# Reading a minibinder's interface with guanylate kinase

The binder in this run covers a broad, mixed surface of guanylate kinase from Lactobacillaceae. It takes in a glycine-rich loop and the helix after it, a second helical patch bearing leucines and arginines, and an acidic loop beside a tryptophan. Against these, the 70-residue minibinder lays two helices and the loop that joins them.

Target sequence: MVEKQLLVITGATGSGKTTVSHWLTEMYQIPQVVTHTTRPKRHNEVDGVDYYFETESSLAQKHLIESVTYSGYHYGSSHEALELAWAKSPLISLVVDTKGAQTYLETFGKQVTVLFLTVSEATALISRLEKRNDSPEAIQKRLASAEFKRDLMVSGPLHDQAQIIVNDDWQETQKTLTTIIEQLRQ

Starting binder: MTPEEARELIEIAERQIANIEAQMEFMAKAKAKGFGEPGYGELEREEEFKRAALKVLRKLLKELKEFLRQ

Structure prediction before any mutation:
């Protein structure tokens, strides 16, 4: 019997987390875990696909593994959603922030593989320009955000246990991911 | 900024523009295959970020090349 496994994908905004998650689904049929939010659904979103769109009451009935409040709305992932995804495949994926990734490592141990997507050359270049006060205003706002700064560096348990993905060459990223998936399916 | 620093930055900008374009091409093909796939709304947010980054990098590339022509 194949043991249930979870790929946890994390890293800075703009590092390619969603692109990698979608690539895994397209190439390897790895289901993505659907997470929960109390944010109202947008017209281009689908309940049960983009998120489970919850009320405060329905969210309270879930068994959350990790959660965060952002812009007045709750976000989180649940045991129920993991089991729904594992019903489709023994290997599933989840996109979370770095704090959520650490919680998953602590909670699930050997069942979890963390992929940490690093800060790109583009971001490093733009950051150097900010120090020289030469960067455009729009990028300065993104680089100054607390969210971006939080996810710049792998630290603590993630530094020692995460598989680091450099996503500066899409073809090389795909090769690296292929190797990781093939090793996990052995 | 020295001319050598500008040349280095041009090389980085060109590589990253190509990388972002390759990822966006993959994302566009993936979107065309499936409405309502998991993470579709987050995929659009990532595309918006990538488009903004491309605009910044292309503008930077133009400015760096002009600097080297002076």
């Amino acid at each position: 019997m194949v043991e249930k496994q979870l790929l946890v994908i994390t890293g800075a905004t703009g590092s390619g987390k969603t692109t990698v998650s979608h690539w895994l689904t397209e190439m390897y049929q790895i289901p993505q875990v659907v997470t929960h939010t109390t944010r109202p659904k947008r017209h281009n979103e689908v309940d049960g696909v983009d998120y489970y769109f919850e009320t405060e009451s329905s969210l309270a009935q879930k068994h959350l593994i990790e959660s965060v409040t952002y812009s007045g709305y709750h976000y989180g992932s649940s045991h129920e959603a993991l089991e729904l995804a594992w019903a489709k495949s023994p290997l599933i994926s989840l996109v979370v922030d770095t704090k959520g990734a650490q919680t998953y490592l602590e909670t699930f141990g050997k069942q979890v593989t963390v992929l940490f997507l690093t800060v790109s050359e583009a971001t490093a270049l733009i950051s150097r320009l900010e120090k020289r006060n030469d960067s455009p205003e729009a990028i300065q706002k993104r680089l100054a955000s607390a969210e971006f700064k939080r996810d710049l560096m792998v630290s603590g348990p993630l530094h020692d246990q995460a598989q680091i993905i450099v996503n500066d060459d899409w073809q090389e990223t795909q090769k690296t991911l292929t190797t990781i998936i093939e090793q996990l399916r052995q | 900024m020295t001319p050598e620093e500008a040349r280095e930055l041009i090389e980085i900008a060109e590589r990253q523009i190509a990388n972002i374009e390759a990822q966006m091409e993959f994302m566009a093909k993936a979107k065309a295959k499936g409405f309502g796939e998991p993470g579709y709304g987050e995929l659009e947010r990532e595309e918006e970020f990538k488009r903004a980054a491309l605009k910044v990098l292309r503008k930077l590339l133009k400015e760096l090349k002009e600097f080297l022509r002076q």

Every structure and outcome here is a computational prediction, and none comes from an assay. Substitutions always refer to the binder. Each trial is compared with the current lead, the best design up to that point.

## Trial 1: p.Gln16Ile and p.Leu43Met

Binder Gln16, in the first helix, hydrogen-bonds to the target's Glu121 and Asp168 and rests against its Ala122. Binder Leu43, in the second helix, touches target Thr18. Do these substitutions raise, lower or preserve predicted binding?

Result: They raise it, and this design becomes the current lead.

Ile16 gives up the hydrogen bonds and nestles against target Glu121, Ala122 and Leu125, while Met43 stays on Thr18. A nonpolar side chain plausibly suits that alanine and leucine patch. However, the whole binder also shifts, and neither substitution is tried alone, so the credit cannot be assigned.

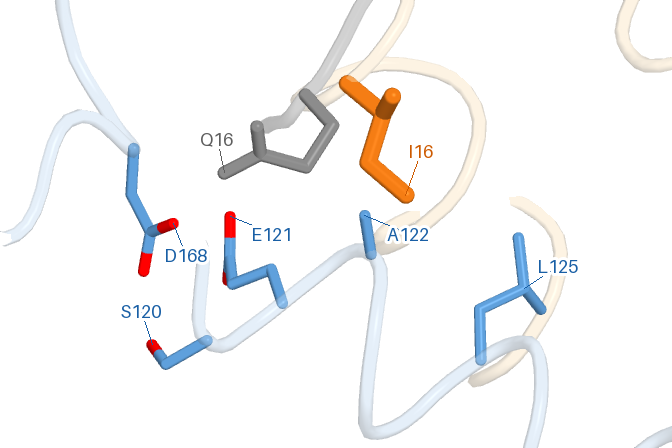
Close-up of p.Gln16Ile, with the old side chain in gray, the new one in orange and target residues, including Glu121, Ala122, Leu125 and Asp168, in blue. Each close-up shows one of several predicted models, with close polar atoms joined by dashes; the text follows the consensus of the predictions, so the two can differ.

## Trial 2: p.Leu9Asn and p.Glu37Ser

Leu9, in the binder's first helix, leans on target Arg128. Glu37, in its loop, touches target Asp50 and Tyr51, bonding to Asp50 through its backbone. Is the predicted effect on affinity enhancing, neutral or detrimental?

Result: Neutral, so the current lead stays.

Asn9 hydrogen-bonds to target Arg128 and touches Leu125, and Ser37 bonds to Asp50. These polar contacts may roughly repay the packing that is lost.

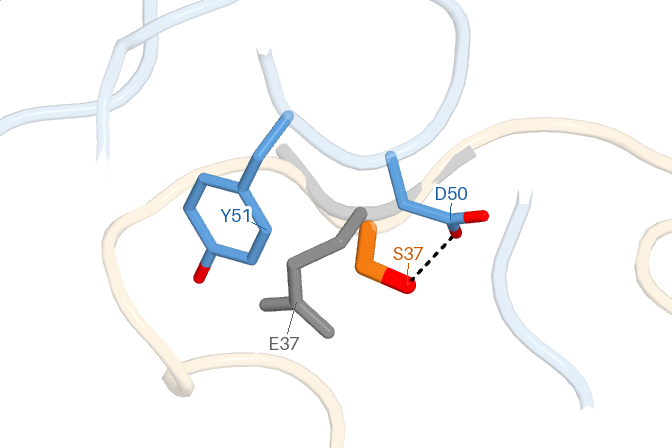
The p.Glu37Ser substitution beside target Asp50 and Tyr51.

## Trial 3: p.Arg15Gln and p.Gln23Leu

Both sites lie in the binder's first helix. Arg15 forms a salt bridge with target Glu121, while Gln23 hydrogen-bonds to target Thr19 and contacts Trp170. In the model, does the pair tighten or loosen the complex?

Result: It loosens the modelled complex and is dropped.

Gln15 only grazes target Glu121. Leu23 still meets Thr19 and Trp170, but its side chain cannot hydrogen-bond. Either lost polar link could account for the decline.

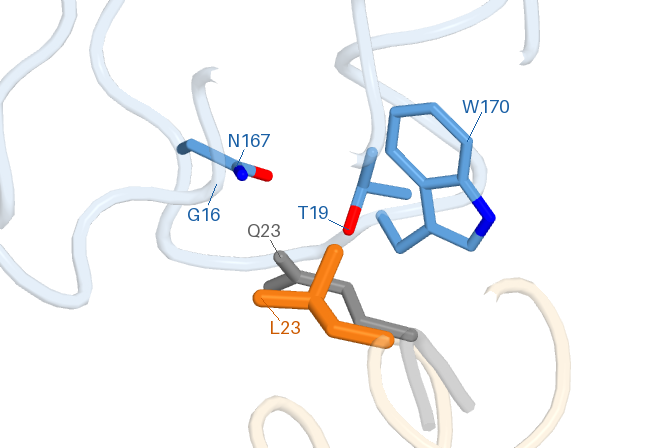
The p.Gln23Leu substitution with target Thr19, Asn167 and Trp170.

## Trial 4: p.Ile16Lys and p.Pro38Glu

Binder Ile16 sits on target Glu121, Ala122 and Leu125. Pro38, in the binder's loop, fits against target Thr18, Ser21, His22 and Val95. What affinity change is expected?

Result: A large predicted decrease. The current lead stands.

Lys16 leaves its patch and touches target Thr123 instead. Glu38 hydrogen-bonds to target Ser21 and Gln32 but loses Thr18 and His22. Both substitutions put a charge where a nonpolar residue fitted, and removing proline may also slacken the loop.

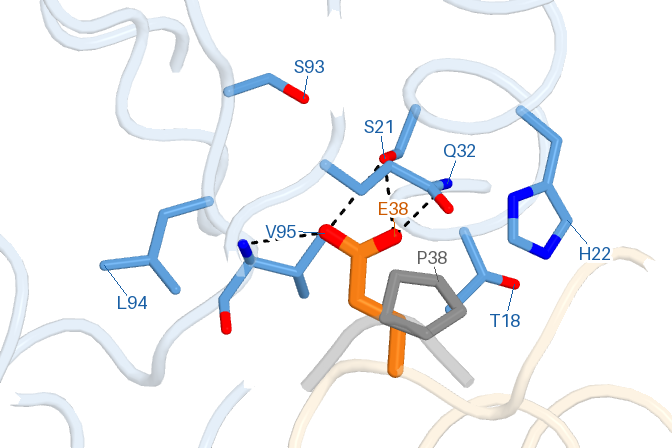
The p.Pro38Glu substitution among target Thr18, Ser21, His22, Gln32 and Val95.

## Trial 5: p.Ala30Met

Ala30, late in the binder's first helix, touches target His22. With methionine here, is predicted binding increased, decreased or unchanged?

Result: Increased. Met30 joins Ile16 and Met43 in the current lead.

Methionine keeps the contact with target His22 and reaches on to Glu26. Its long, flexible side chain probably covers surface that alanine leaves open, while still suiting a helix. As the only substitution in this trial, it earns the credit.

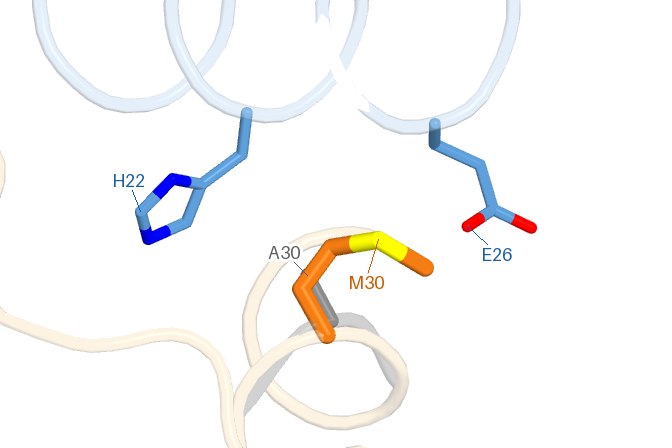
The p.Ala30Met substitution next to target His22 and Glu26.

## Trial 6: p.Gly39Met

Gly39, in the binder's loop, only brushes target Thr35, Tyr51 and Val95. What is the model's verdict on methionine here?

Result: Detrimental to predicted binding, so glycine stays.

Met39 reaches target Val95, Val96 and Asp97, but binder Tyr40 loses its packing against target Glu66, and binder Glu42 leaves Val95. The added bulk seems to displace neighbours that already fit.

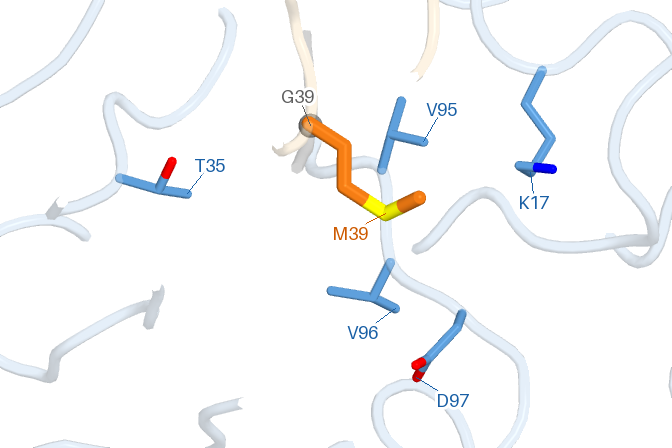
The p.Gly39Met substitution with target Thr35, Val95, Val96 and Asp97.

## Trial 7: p.Phe35Tyr

The binder's loop residue Phe35 lies across target His22, Thr25 and Glu26. Does tyrosine raise, lower or preserve predicted binding?

Result: It preserves it, and the current lead is unchanged.

Tyr35 keeps that packing and adds hydrogen bonds to target Glu26. Such bonds often gain little, because both partners must first give up bonds to water, and that may be the case here.

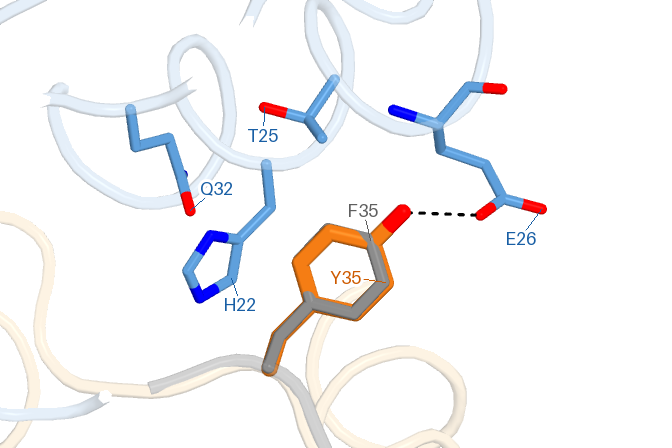
The p.Phe35Tyr substitution against target His22, Thr25 and Glu26.

## Trial 8: p.Phe49Tyr

Phe49, in the binder's second helix, covers target Thr13, Gly14 and Arg142. Is the added hydroxyl predicted to be enhancing, neutral or detrimental?

Result: Neutral. Phenylalanine is retained.

Tyr49 touches only target Gly14. The lost contacts cost nothing evident, which suggests that the exact placement of this ring matters little.

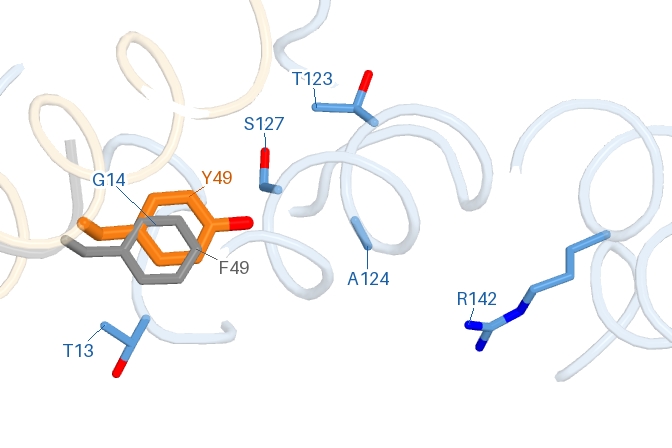
The p.Phe49Tyr substitution near target Thr13, Gly14 and Arg142.

## Trial 9: p.Glu44Lys and p.Glu46Arg

Both glutamates belong to the binder's second helix. Glu44 forms a salt bridge with target Arg42. Glu46 rests on target Gly16 and hydrogen-bonds to Thr18 and the backbone of Lys17. Does reversing both charges tighten or loosen the modelled complex?

Result: It greatly loosens the modelled complex and is discarded.

Lys44 finds no lasting partner. Arg46 still bonds to target Thr18 but brings a positive charge close to Lys17. A broken salt bridge and new repulsion are the likely causes, though their shares are unknown.

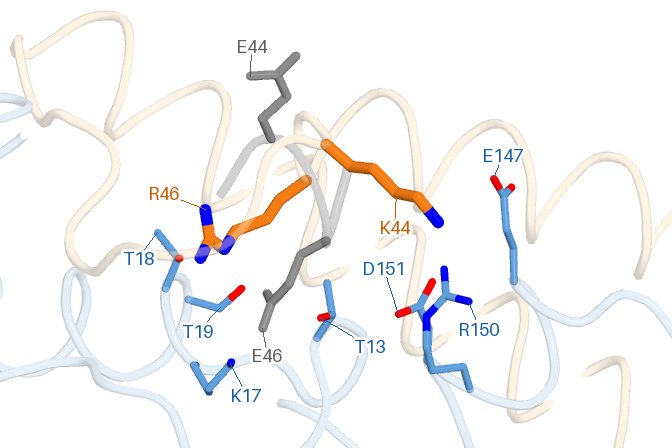
The p.Glu44Lys and p.Glu46Arg substitutions, shown with target residues including Lys17, Thr18 and Thr19.

## Trial 10: p.Glu48Asp and p.Phe49Trp

Glu48, in the binder's second helix, has no persistent target contact. Its neighbour Phe49 meets target Thr13, Gly14 and Arg142. What is the expected affinity change?

Result: None to speak of in the prediction, so neither is kept.

Asp48 likewise stays clear of the target. Trp49 covers target Thr13 and Gly14 but not Arg142. Together with the tyrosine variant, this suggests a site that accepts several aromatic rings.

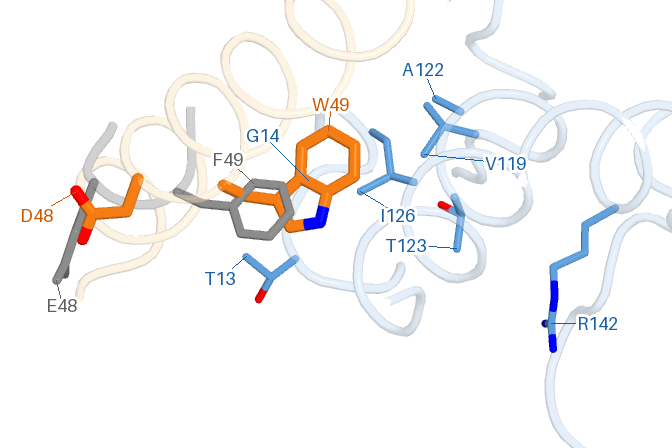
The p.Glu48Asp and p.Phe49Trp substitutions, shown with target residues including Thr13, Gly14 and Arg142.

## Trial 11: p.Gly41Ile

Gly41 ends the binder's loop, and its backbone hydrogen-bonds to target Tyr51. With isoleucine, is predicted binding increased, decreased or unchanged?

Result: Decreased. The current lead keeps its glycine.

Ile41 contacts target Tyr70 and Tyr75, but the backbone bond at this position disappears. Binder Glu37 also pulls away from target Asp50 and Tyr51, and binder Pro38 from Thr18. A branched residue probably cannot follow the turn that glycine allows.

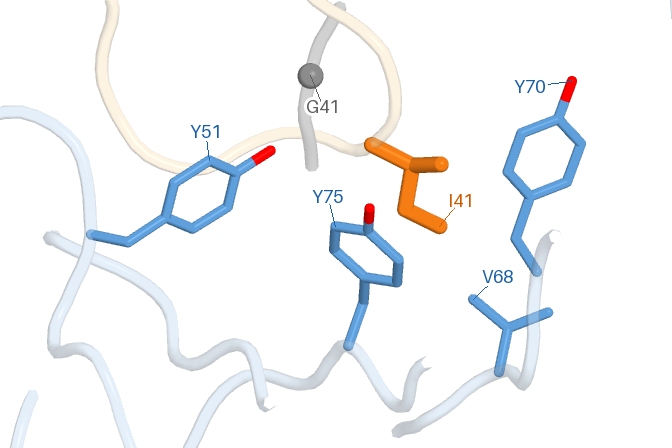
The p.Gly41Ile substitution among target Tyr51, Val68, Tyr70 and Tyr75.

## Trial 12: p.Asn19Ser and p.Glu44Trp

Asn19, in the binder's first helix, hydrogen-bonds to the target backbone at Asn167, Asp168 and Trp170. Binder Glu44 pairs with target Arg42. How does the model judge these substitutions?

Result: Detrimental to predicted binding. Both are set aside.

Of those backbone bonds, the shorter Ser19 keeps only the one to Trp170. Trp44 trades the salt bridge for packing on target Lys17, Val95, Val96 and Asp97. That new surface apparently fails to make up for the lost polar contacts.

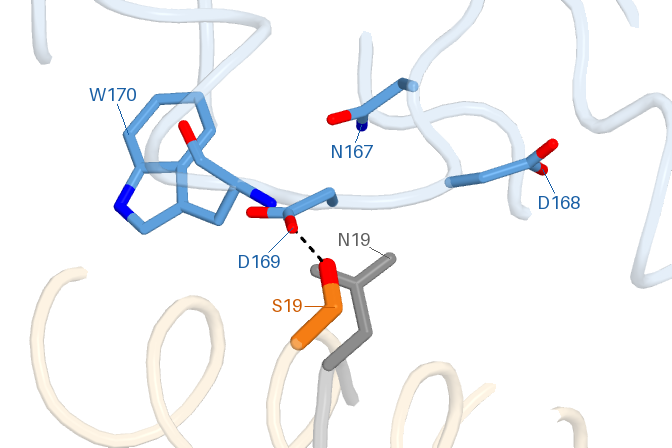
The p.Asn19Ser substitution beside target Asn167, Asp168, Asp169 and Trp170.

## Trial 13: p.Glu44Gln

Here binder Glu44, the salt-bridge partner of target Arg42, becomes an uncharged residue of similar shape. Does this raise, lower or preserve predicted binding?

Result: It lowers it, and the current lead remains.

Gln44 hydrogen-bonds to target Asn44 instead, and some nearby packing is lost. Lysine, tryptophan and glutamine all forfeit the salt bridge, and all appear in poorer designs. This single substitution is the best evidence that the negative charge matters.

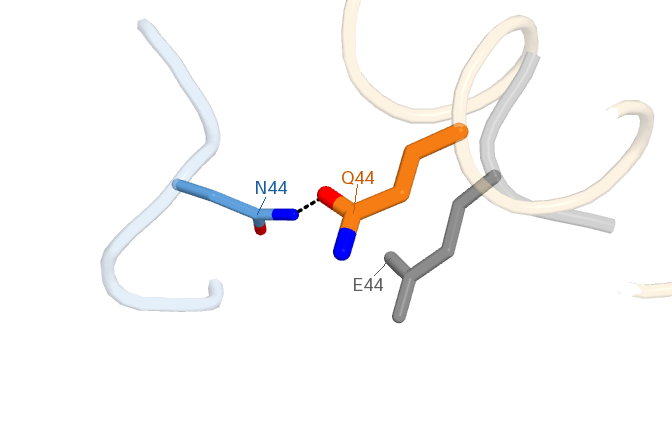
The p.Glu44Gln substitution near target Asn44, with the old binder laid onto the new pose.

## Trial 14: p.Glu42Asp

Glu42 opens the binder's second helix, forming a salt bridge with target Lys17 and touching Thr18 and Val95. Is a shorter acid predicted to be enhancing, neutral or detrimental?

Result: Neutral, and it is not carried forward.

Asp42 holds the salt bridge and gains hydrogen bonds to target Thr18, while binder Glu46 loses its own bond to that residue. The network seems to rearrange with no net gain.

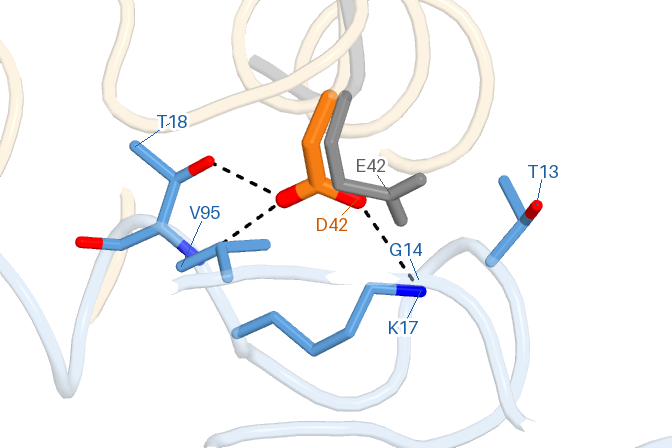
The p.Glu42Asp substitution with target Lys17, Thr18 and Val95.

## Trial 15: p.Asn19Asp

Binder Asn19 bonds to the target backbone at Asn167, Asp168 and Trp170, and rests against Asp168 and Asp169. In the model, does aspartate tighten or loosen the complex?

Result: It loosens the modelled complex, so asparagine stays.

Asp19 retains only the bond to target Trp170 and places a negative charge near Asp169. Unlike asparagine, a charged aspartate cannot donate hydrogen bonds from its side chain. Serine loses the same bonds, so the full amide appears to be what fits this loop.

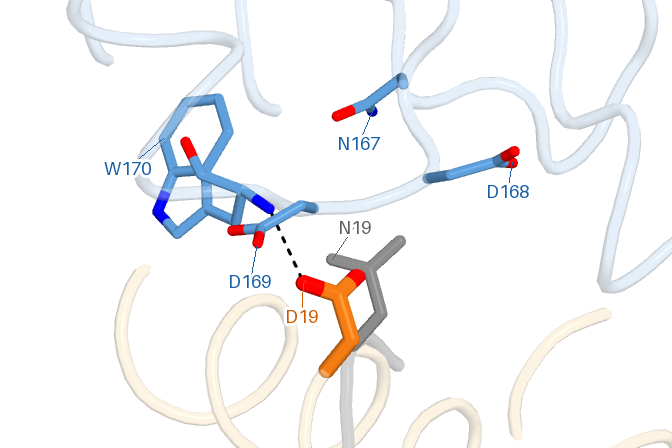
The p.Asn19Asp substitution beside target Asn167, Asp168, Asp169 and Trp170.

## Trial 16: p.Glu42Gln

This substitution removes the charge from binder Glu42, which pairs with target Lys17 and contacts Thr18 and Val95. What affinity change is expected?

Result: Essentially none is predicted. The current lead holds.

Gln42 hydrogen-bonds to target Lys17 and still touches Val95. Since aspartate and glutamine both serve, a polar partner for the lysine seems sufficient, in contrast to binder position 44.

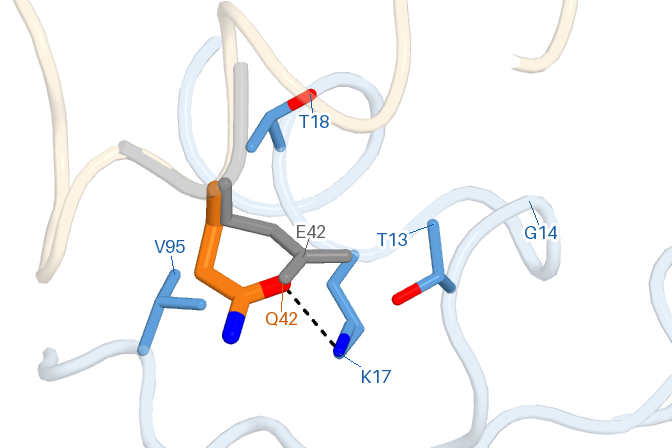
The p.Glu42Gln substitution with target Lys17, Thr18 and Val95.

## What this target wants from a binder

The best design is the one from trial 5, carrying p.Gln16Ile, p.Ala30Met and p.Leu43Met. Its interface is modelled with confidence, and its predicted binding is far better than the starting design's.

Final binder: MTPEEARELIEIAERIIANIEAQMEFMAKMKAKGFGEPGYGEMEREEEFKRAALKVLRKLLKELKEFLRQ

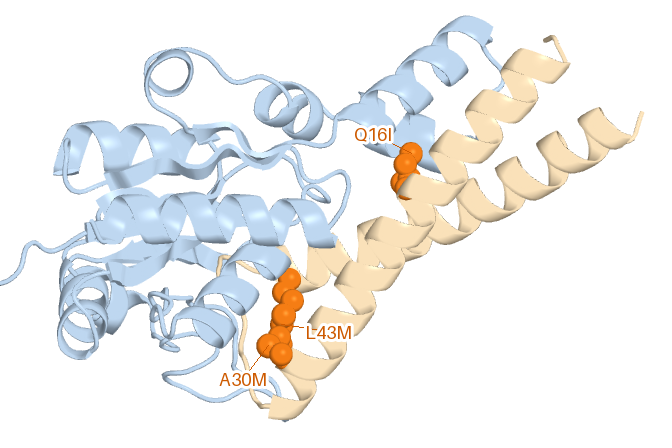
The whole final complex, with the target in pale blue, the binder in pale orange and side chains that differ from the start as orange spheres.

Along the binder's first helix, the predictions favor methionine at position 30, over target His22 and Glu26, and asparagine at 19, against the backbone of the target's acidic loop. They also favor a nonpolar Ile16 near target Leu125, with Arg15 and Gln23 as polar anchors, although these are tested only in paired substitutions. Binder Phe26, on target His22, Trp23 and Trp170, and binder Tyr40, against the target's strands, make extensive contacts but are never varied.

In the binder's loop, the predictions favor glycine at 39 and 41, and probably proline at 38. In the second helix they favor a negative charge at 44, facing target Arg42, and probably glutamate at 46, near target Lys17. Binder position 42 accepts an acid or an amide, and positions 35 and 49 tolerate other aromatic rings.

The changes to avoid, according to the model, are bulk in place of the loop glycines, an acid beside target Asp169, positive charges facing target Lys17 and Arg42, and charged residues at the packed binder positions 16 and 38.